# Swapping side chains on a nanobody against a bacterial HPt domain

The target is a bacterial HPt domain-containing protein: MQIDRARALQELGISEKLFNELLEIFIEQTESALKIFEETVYNKDYEEIRKNAHFIKGSAGNLRIDGIQGMAKEIERGAIEQQDIIVIKNNIGKLRVFFEEVKKEVSDG

The starting binder is a 114-residue nanobody: DVQLQESGGGLVQAGGSLRLSCAASGSIDDFWLIGWWRQAPGKEREFVARITYSGSIKLADSVKGRFTISIDSAENTLALQMNRLKPEDTAVYYCFAFDNSPYWGQGTQVTVSS

A model of the two together, with the target as the first chain:
Amino acid sequence: MQIDRARALQELGISEKLFNELLEIFIEQTESALKIFEETVYNKDYEEIRKNAHFIKGSAGNLRIDGIQGMAKEIERGAIEQQDIIVIKNNIGKLRVFFEEVKKEVSDG
Amino acid sequence: DVQLQESGGGLVQAGGSLRLSCAASGSIDDFWLIGWWRQAPGKEREFVARITYSGSIKLADSVKGRFTISIDSAENTLALQMNRLKPEDTAVYYCFAFDNSPYWGQGTQVTVSS
């Protein structure tokens, strides 16, 4: 489970209605950000990979989605260190899996 | 710590216009989300309009075509232009910003008389 709603609502001090509105924004923006990785990984554009990962990390942290925040942090670190692009691509694949779990939890909830 | 201050509310006849403003103590361009919610007497606070960090704008269906939301980066303010106001728009309007934490303004009263 990617979303701990009880913890997120408690830490943020907001209504569940508002939290759901913020989750919809998160999903829209993260879907766009994941598409950006396709071109930037292909081009080995480490700086753009870093910026994109940093954005996802911040967005997930805002909503207390620790799994996505952690994987985005790892991708950001790898880009800074110019890690082998295959490793970065694999980590982006794991991030996509976590994101699909988030989308399912939002639609099932 | 972010401070938000609304202004521009008041009494207006139905069909009229008002422009609300929200001044922010931090850079308004840096928020993950900024927008307007409103609360009529006896009702829950409801979404009106917002702008995301990426610049994506959304308005509630009830205000589409009548309200416009914008950021003035030079003045570091968020604006809500409200045209063709209806009595059902009567509410306290709150500025809301979100970046790691939620921040609410104190609210400004909008009253639309028939």

The site is mostly helical. Target residues Leu12, Ile14, Leu18, Leu22, Ile25, Phe26, Phe55 and Leu63 supply a greasy surface, while Glu21, Glu24, Glu28, Gln29, Ser59, Asn62 and Arg64 offer polar partners. The nanobody meets it with its three binding loops, CDR1 to CDR3, and a little of its framework. Numbering is sequential along each chain and follows no antibody scheme.

All structures and outcomes here are computed, not measured, with each effect coming from a comparison of predicted interfaces. Each mutant is built on the current lead, the best design so far, and judged against it.

## 1. F98W + D99H

In CDR3, Phe98 nestles against target Leu12, Leu22, Asn62 and Leu63, while Asp99 only grazes Asn62. The predicted consequence for complex formation is a large loss.

Trp98 keeps those contacts and adds a hydrogen bond to target Asn62, but binder Trp32 and Asn100 lose their bonds to target Ser59 and Arg64, respectively. The bigger ring may displace its neighbours, though His99 could also be responsible.

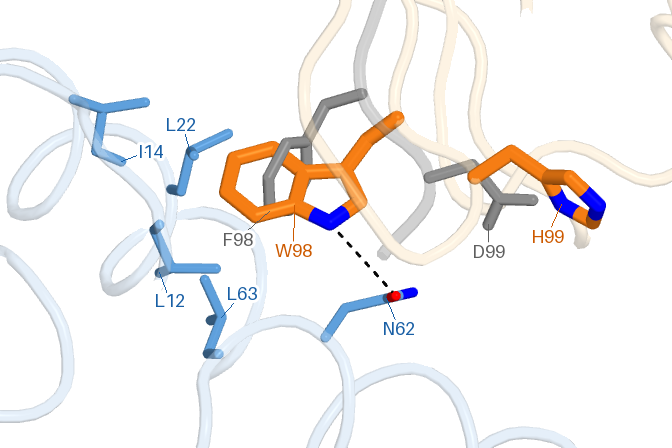
F98W + D99H, with old side chains in gray, new ones in orange, and target Leu12, Leu22, Asn62 and Leu63 in blue. Here and below, any dashes link polar atoms that lie close in one sampled model; only those that persist from model to model count as bonds in the text.

## 2. D99S + P102T

Binder Pro102 rests on target Leu12 and Ile14, and Asp99 sits at the fringe of the interface. The model suggests that these swaps leave affinity far lower than before.

Thr102 keeps both contacts and hydrogen-bonds to the backbone of target Leu12, while Ser99 stays peripheral. The contacts don't explain the drop; perhaps CDR3 needs proline's stiffness or the aspartate to hold its shape.

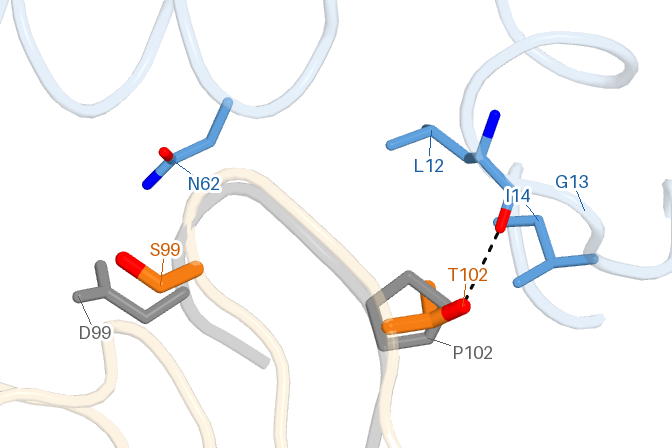
D99S + P102T beside target Leu12, Gly13, Ile14 and Asn62.

## 3. Y53N + N100G

Tyr53 in CDR2 brushes target Phe55. Asn100 in CDR3 hydrogen-bonds through its backbone to target Asn62 and Arg64, and through its side chain to Arg64. This pair is predicted to improve binding, and the mutant becomes the current lead.

Asn53 hydrogen-bonds to target Gln29, and Gly100 keeps the backbone bond to target Arg64. Binder Trp32 gives up its bond to target Ser59 but settles against Gln29 and Leu63. A better-seated tryptophan may be the benefit, though neither swap can be credited alone.

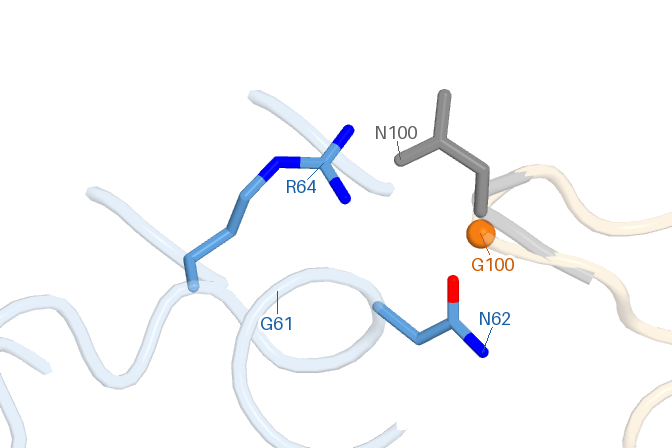
N100G beside target Gly61, Asn62 and Arg64.

## 4. N53L + K58H + F98I

Binder Asn53 bonds to target Gln29, Lys58 in CDR2 just reaches target Glu24, and Phe98 lies among the target's leucines. With these swaps, predicted binding appears diminished.

Leu53 trades the hydrogen bond for contact with target Phe55, and His58 finds no lasting partner. Ile98 touches only target Asn62, which suggests that it is too small to cover the leucines as the ring does.

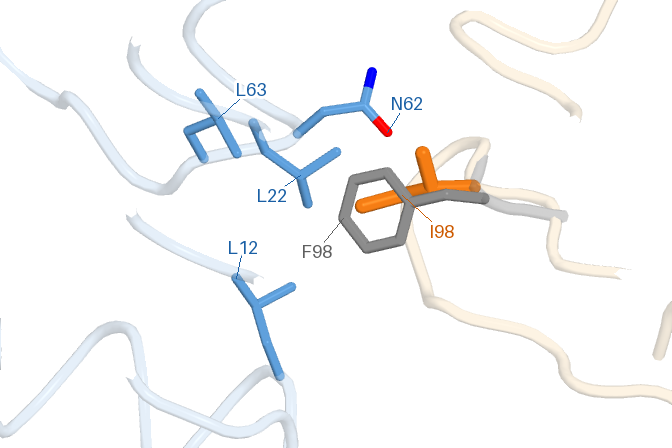
F98I among target Leu12, Leu22, Asn62 and Leu63.

## 5. R50Y + F96Y

Arg50 in CDR2 lies across target Ile25 and forms a salt bridge with Glu28, while Phe96 in CDR3 leans on target Leu18. If these swaps go ahead, the current lead is expected to remain much the better binder.

Both tyrosines keep the packing, but the salt bridge disappears, as does a hydrogen bond from framework Trp37 to target Glu21. Removing a positive charge beside this acidic helix may be costly, as may putting a hydroxyl near leucine.

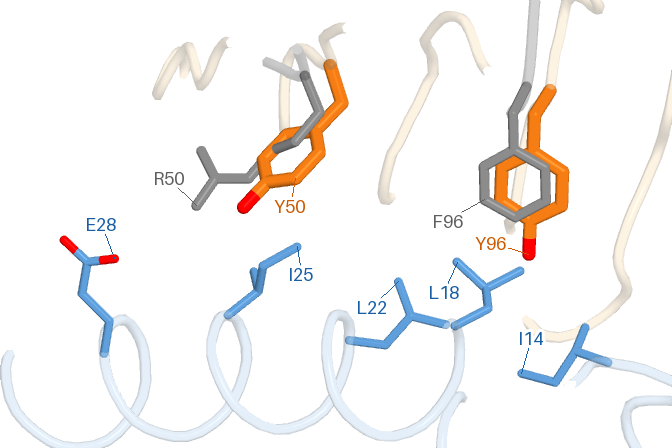
R50Y + F96Y with target Leu18, Ile25 and Glu28.

## 6. K58D + F96Y + G100S

Binder Lys58 skims target Glu24, Phe96 contacts target Leu18, and the Gly100 backbone bonds to target Arg64. Here the swaps sharply lower predicted binding.

The mutant cannot be placed reliably on the target, so there are no new contacts to read. Repulsion between Asp58 and the target's glutamates is one guess, and F96Y, shared with the previous mutant, is another.

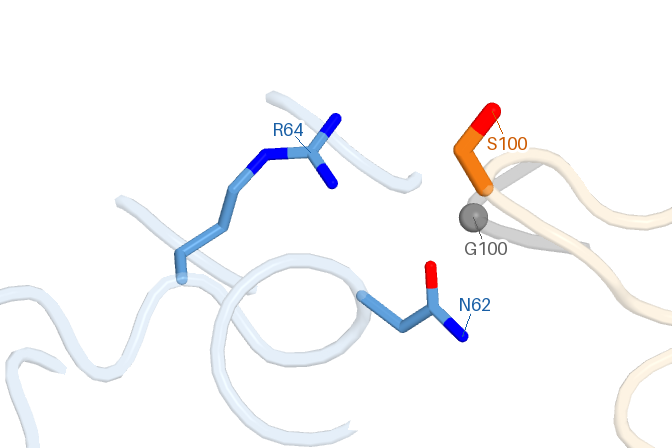
G100S beside target Asn62 and Arg64.

## 7. N53D + S56R + D99V

Binder Asn53 bonds to target Gln29, Ser56 in CDR2 has no regular partner, and Asp99 grazes target Asn62. The computed result for complex formation is a heavy loss.

Asp53 keeps the bond and Arg56 gains a salt bridge with target Glu28. However, binder Gly100 lets go of target Arg64, and Trp32 loses packing against target Gln29 and Ser59. The new charge pair apparently cannot offset disturbances elsewhere.

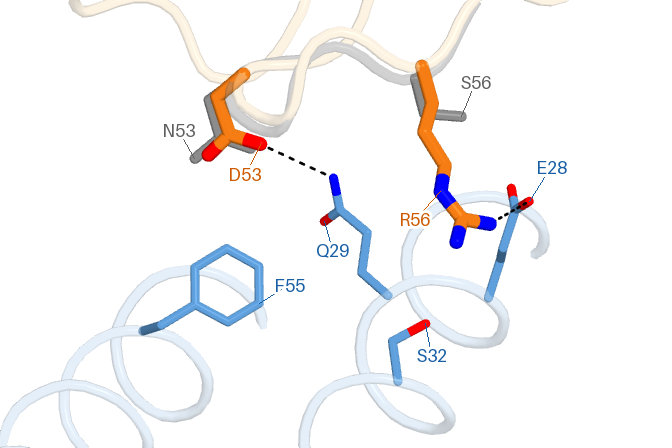
N53D + S56R near target Glu28, Gln29 and Phe55.

## 8. F98I + G100L

Both swaps fall in CDR3, where Phe98 covers the target's leucine cluster and Gly100 bonds to target Arg64. The model puts affinity lower than before.

Leu100 makes backbone bonds to target Asn62 and Arg64, but Ile98 holds only target Leu22. As in mutant 4, thinner packing at position 98 is the likely cost.

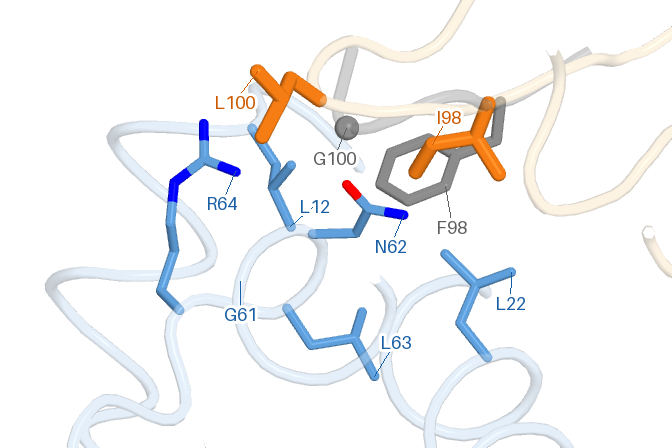
F98I + G100L with target Leu12, Leu22, Asn62, Leu63 and Arg64.

## 9. S56T + F96M + G100L

Binder Ser56 makes no lasting contact, Phe96 rests on target Leu18, and Gly100 holds target Arg64. These swaps are expected to make little difference to binding, and they are not carried forward.

Thr56 stays free, Met96 only brushes target Leu18, and the Leu100 backbone bonds to target Asn62 and Arg64. The ring at 96 looks dispensable here. Leucine also seems tolerable at 100, which points further toward F98I as the trouble in mutant 8.

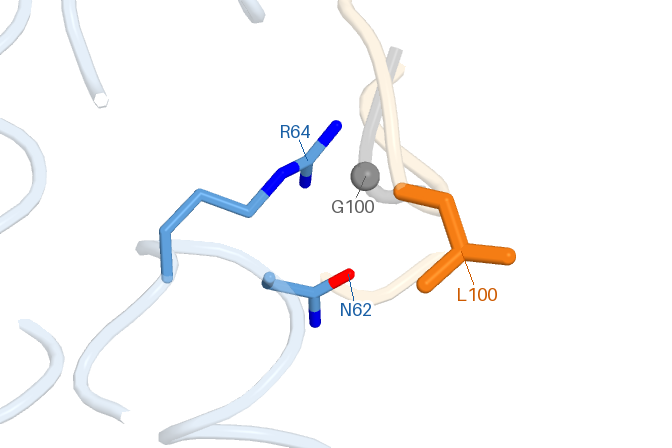
G100L next to target Asn62 and Arg64.

## 10. L33I + N53Q + G100L

Leu33 in CDR1 touches target Leu22, while binder Asn53 and Gly100 bond to target Gln29 and Arg64, respectively. In the presence of these swaps, modelled binding appears weaker.

Ile33 shifts to target Ile25, and Gln53 has no stable partner. Leu100 bonds as in mutant 9, and binder Phe98 again loses target Leu63. Since that mutant holds level, the swaps at 33 and 53 come under suspicion, at least in this combination.

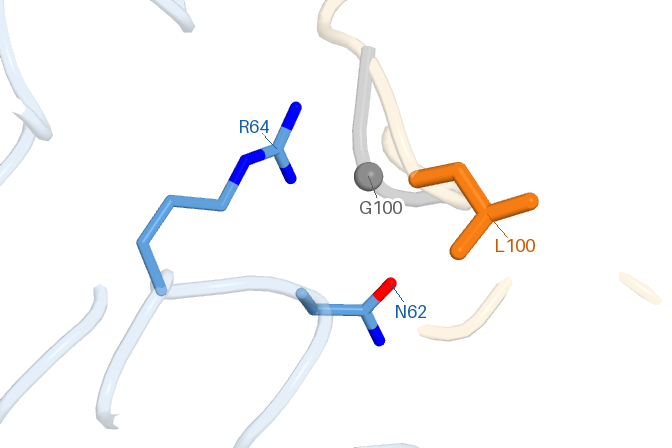
G100L with target Asn62 and Arg64.

## 11. L33H + N53K + F98M

Binder Leu33 and Phe98 both press on target Leu22, the ring also reaching Leu12, Asn62 and Leu63, and Asn53 bonds to target Gln29. With these swaps made, the current lead is predicted to stay far ahead.

His33 touches target Leu22 and Ile25, but Lys53 goes unpaired and Met98 misses target Leu63. Binder Trp32 also loses packing on target Phe26 and Gln29. Loosening the hydrophobic contacts of two loops at once could account for the drop.

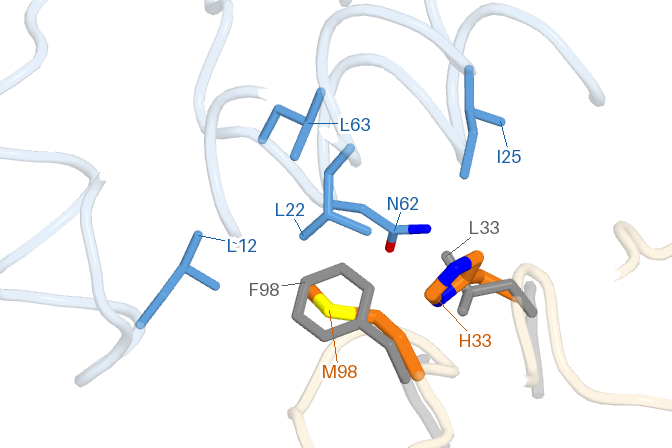
L33H + F98M among target Leu12, Leu22, Ile25, Asn62 and Leu63.

## 12. N53Y + D99H

Binder Asn53, bonded to target Gln29, returns to tyrosine, and Asp99, just touching target Asn62, becomes histidine. Here the pair lowers predicted binding.

Tyr53 lies against target Phe55, His99 remains marginal, and binder Trp32 leaves target Gln29 to bond with Ser59 again. This resembles the starting arrangement and hints that Y53N contributes to mutant 3, though D99H clouds the comparison.

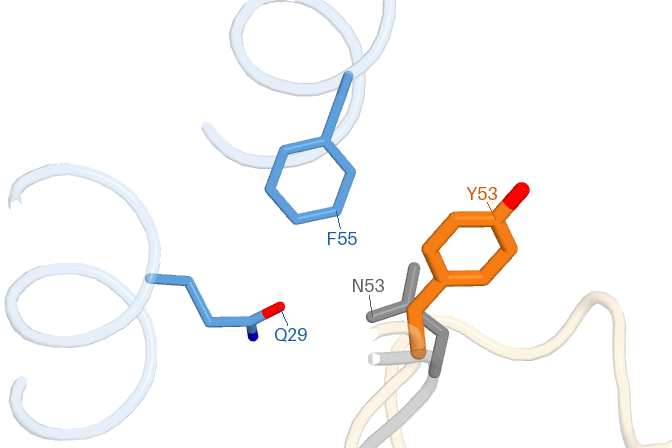
N53Y near target Gln29 and Phe55.

## 13. N53R + D99E + P102S

Binder Asn53 bonds to target Gln29, Asp99 skims target Asn62, and Pro102 sits on target Leu12 and Ile14. The predicted effect on complex formation is a large loss.

Glu99 gains a hydrogen bond to target Asn62, but Arg53 finds no steady partner and Ser102 scarcely reaches the proline's patch. A small polar side chain is plausibly a poor cover for that greasy surface.

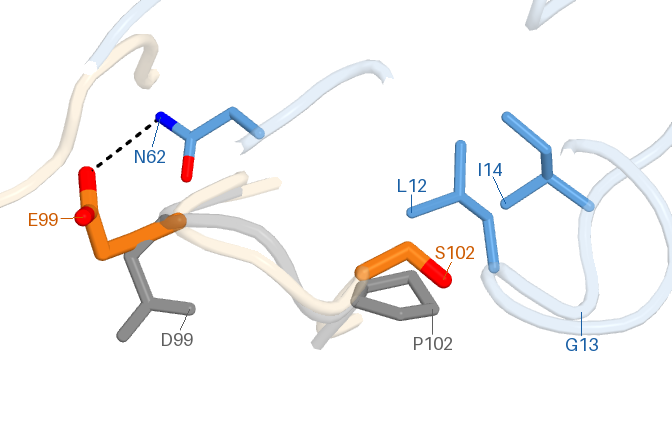
D99E + P102S beside target Leu12, Gly13, Ile14 and Asn62.

## 14. W32Y + R50F

Trp32 in CDR1 spreads over target Leu22, Ile25, Phe26, Gln29, Ser59 and Leu63, and hydrogen-bonds to Gln29. Binder Arg50 engages target Ile25 and Glu28. The model suggests that affinity ends up far lower.

Tyr32 keeps target Gln29 and Ser59 but none of the hydrophobic partners. Phe50 keeps target Ile25 but cannot form the salt bridge. Either loss could matter, and tyrosine seems too small to stand in for tryptophan's double ring.

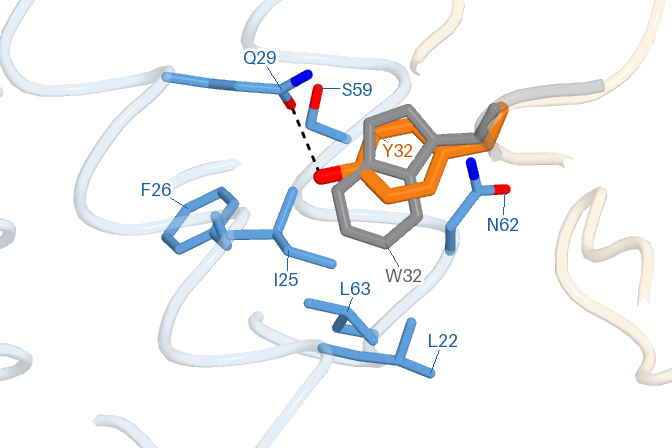
W32Y with target Leu22, Ile25, Phe26, Gln29, Ser59 and Leu63.

## 15. T52L + G100P

Thr52 in CDR2 touches target Ile25, and the Gly100 backbone bonds to target Arg64. These swaps are predicted to impair binding severely.

Leu52 adds contact with target Gln29, but Pro100 loses the backbone bond. Binder Trp32 and Leu33 also slip off target Phe26 and Leu22, respectively. Proline restricts the backbone and has no amide hydrogen, so it may not suit this loop, while the larger Leu52 may crowd CDR1.

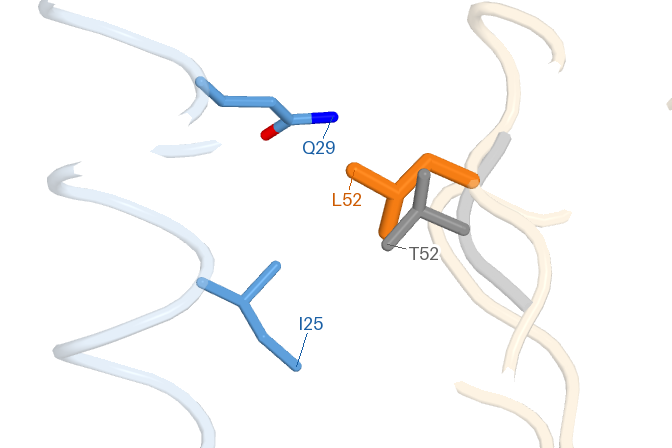
T52L beside target Ile25 and Gln29.

## 16. W32R + S56D + P102A

Binder Trp32 covers the patch around target Leu22, Ile25 and Phe26, Ser56 is unengaged, and Pro102 meets target Leu12 and Ile14. With these swaps, computed binding appears greatly diminished.

Arg32 bonds to target Gln29 and Ser59 and reaches Phe55, but abandons that patch. Asp56 stays free and Ala102 makes only faint contact. Binder Arg50 and Lys58 gain salt bridges to target Glu21, which seemingly cannot replace the missing hydrophobic packing.

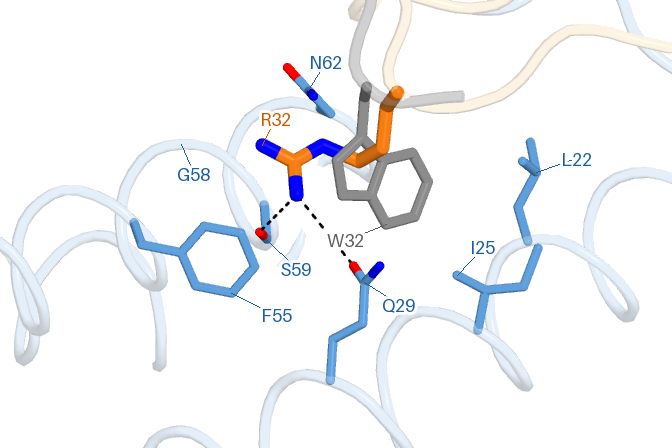
W32R with target Leu22, Ile25, Gln29, Phe55 and Ser59.

## 17. L33V + N53Q + S54T

Binder Leu33 touches target Leu22, while in CDR2 Asn53 bonds to target Gln29 and Ser54 grazes it. If these swaps go ahead, the current lead is predicted to be outperformed, so all three are kept.

Val33 contacts both target Leu22 and Ile25, and Thr54 settles against target Phe55. Gln53 merely brushes that ring and drops the hydrogen bond, which is evidently not essential. Since N53Q also appears in the less favored mutant 10, the added packing at 33 and 54 is the likelier source of the gain, though no swap is isolated.

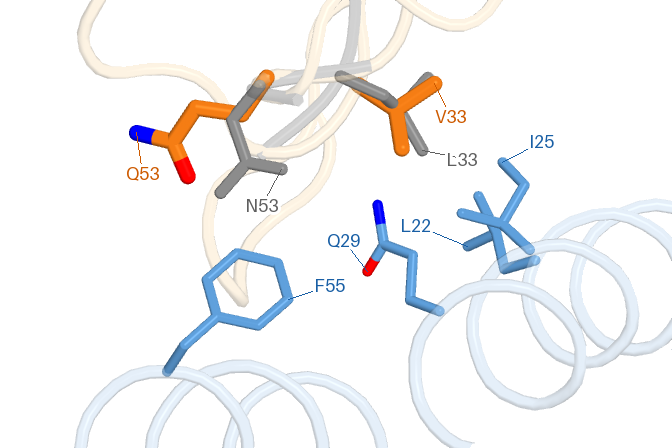
L33V + N53Q near target Leu22, Ile25, Gln29 and Phe55.

## What this target wants

The best design overall is mutant 17, which carries L33V + Y53Q + S54T + N100G relative to the start: DVQLQESGGGLVQAGGSLRLSCAASGSIDDFWVIGWWRQAPGKEREFVARITQTGSIKLADSVKGRFTISIDSAENTLALQMNRLKPEDTAVYYCFAFDGSPYWGQGTQVTVSS

It is predicted to bind better than the starting nanobody, and its interface is modelled with confidence.

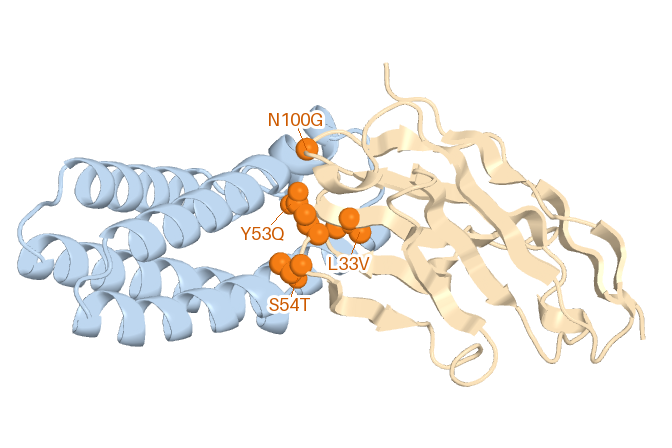
The final complex, with the target in pale blue, the binder in pale orange and the side chains that differ from the start as orange spheres.

The predictions favor a binder that keeps the target's greasy surface covered. That means tryptophan at 32 over target Leu22, Ile25 and Phe26, phenylalanine at 98 among target Leu12, Leu22 and Leu63, and proline at 102 on target Leu12 and Ile14. Binder Trp37 and Phe96 cover target Leu18, with methionine apparently tolerated at 96.

Around that core, they favor compact branched side chains at 33 and 54, positive Arg50 and Lys58 facing the target's acidic helix, and a residue at 100, such as glycine, whose backbone can bond to target Arg64. The improved designs have an amide side chain at 53. Binder Asp99 is worth keeping too: it hardly touches the target, yet every mutant that replaces it fares worse.

Because the swaps always come in groups, these preferences are inferences. With that caution, the predictions argue against resizing the rings at 32 and 98, putting an aromatic at 50 or a proline at 100, and trading hydrophobic packing for an extra hydrogen bond or salt bridge.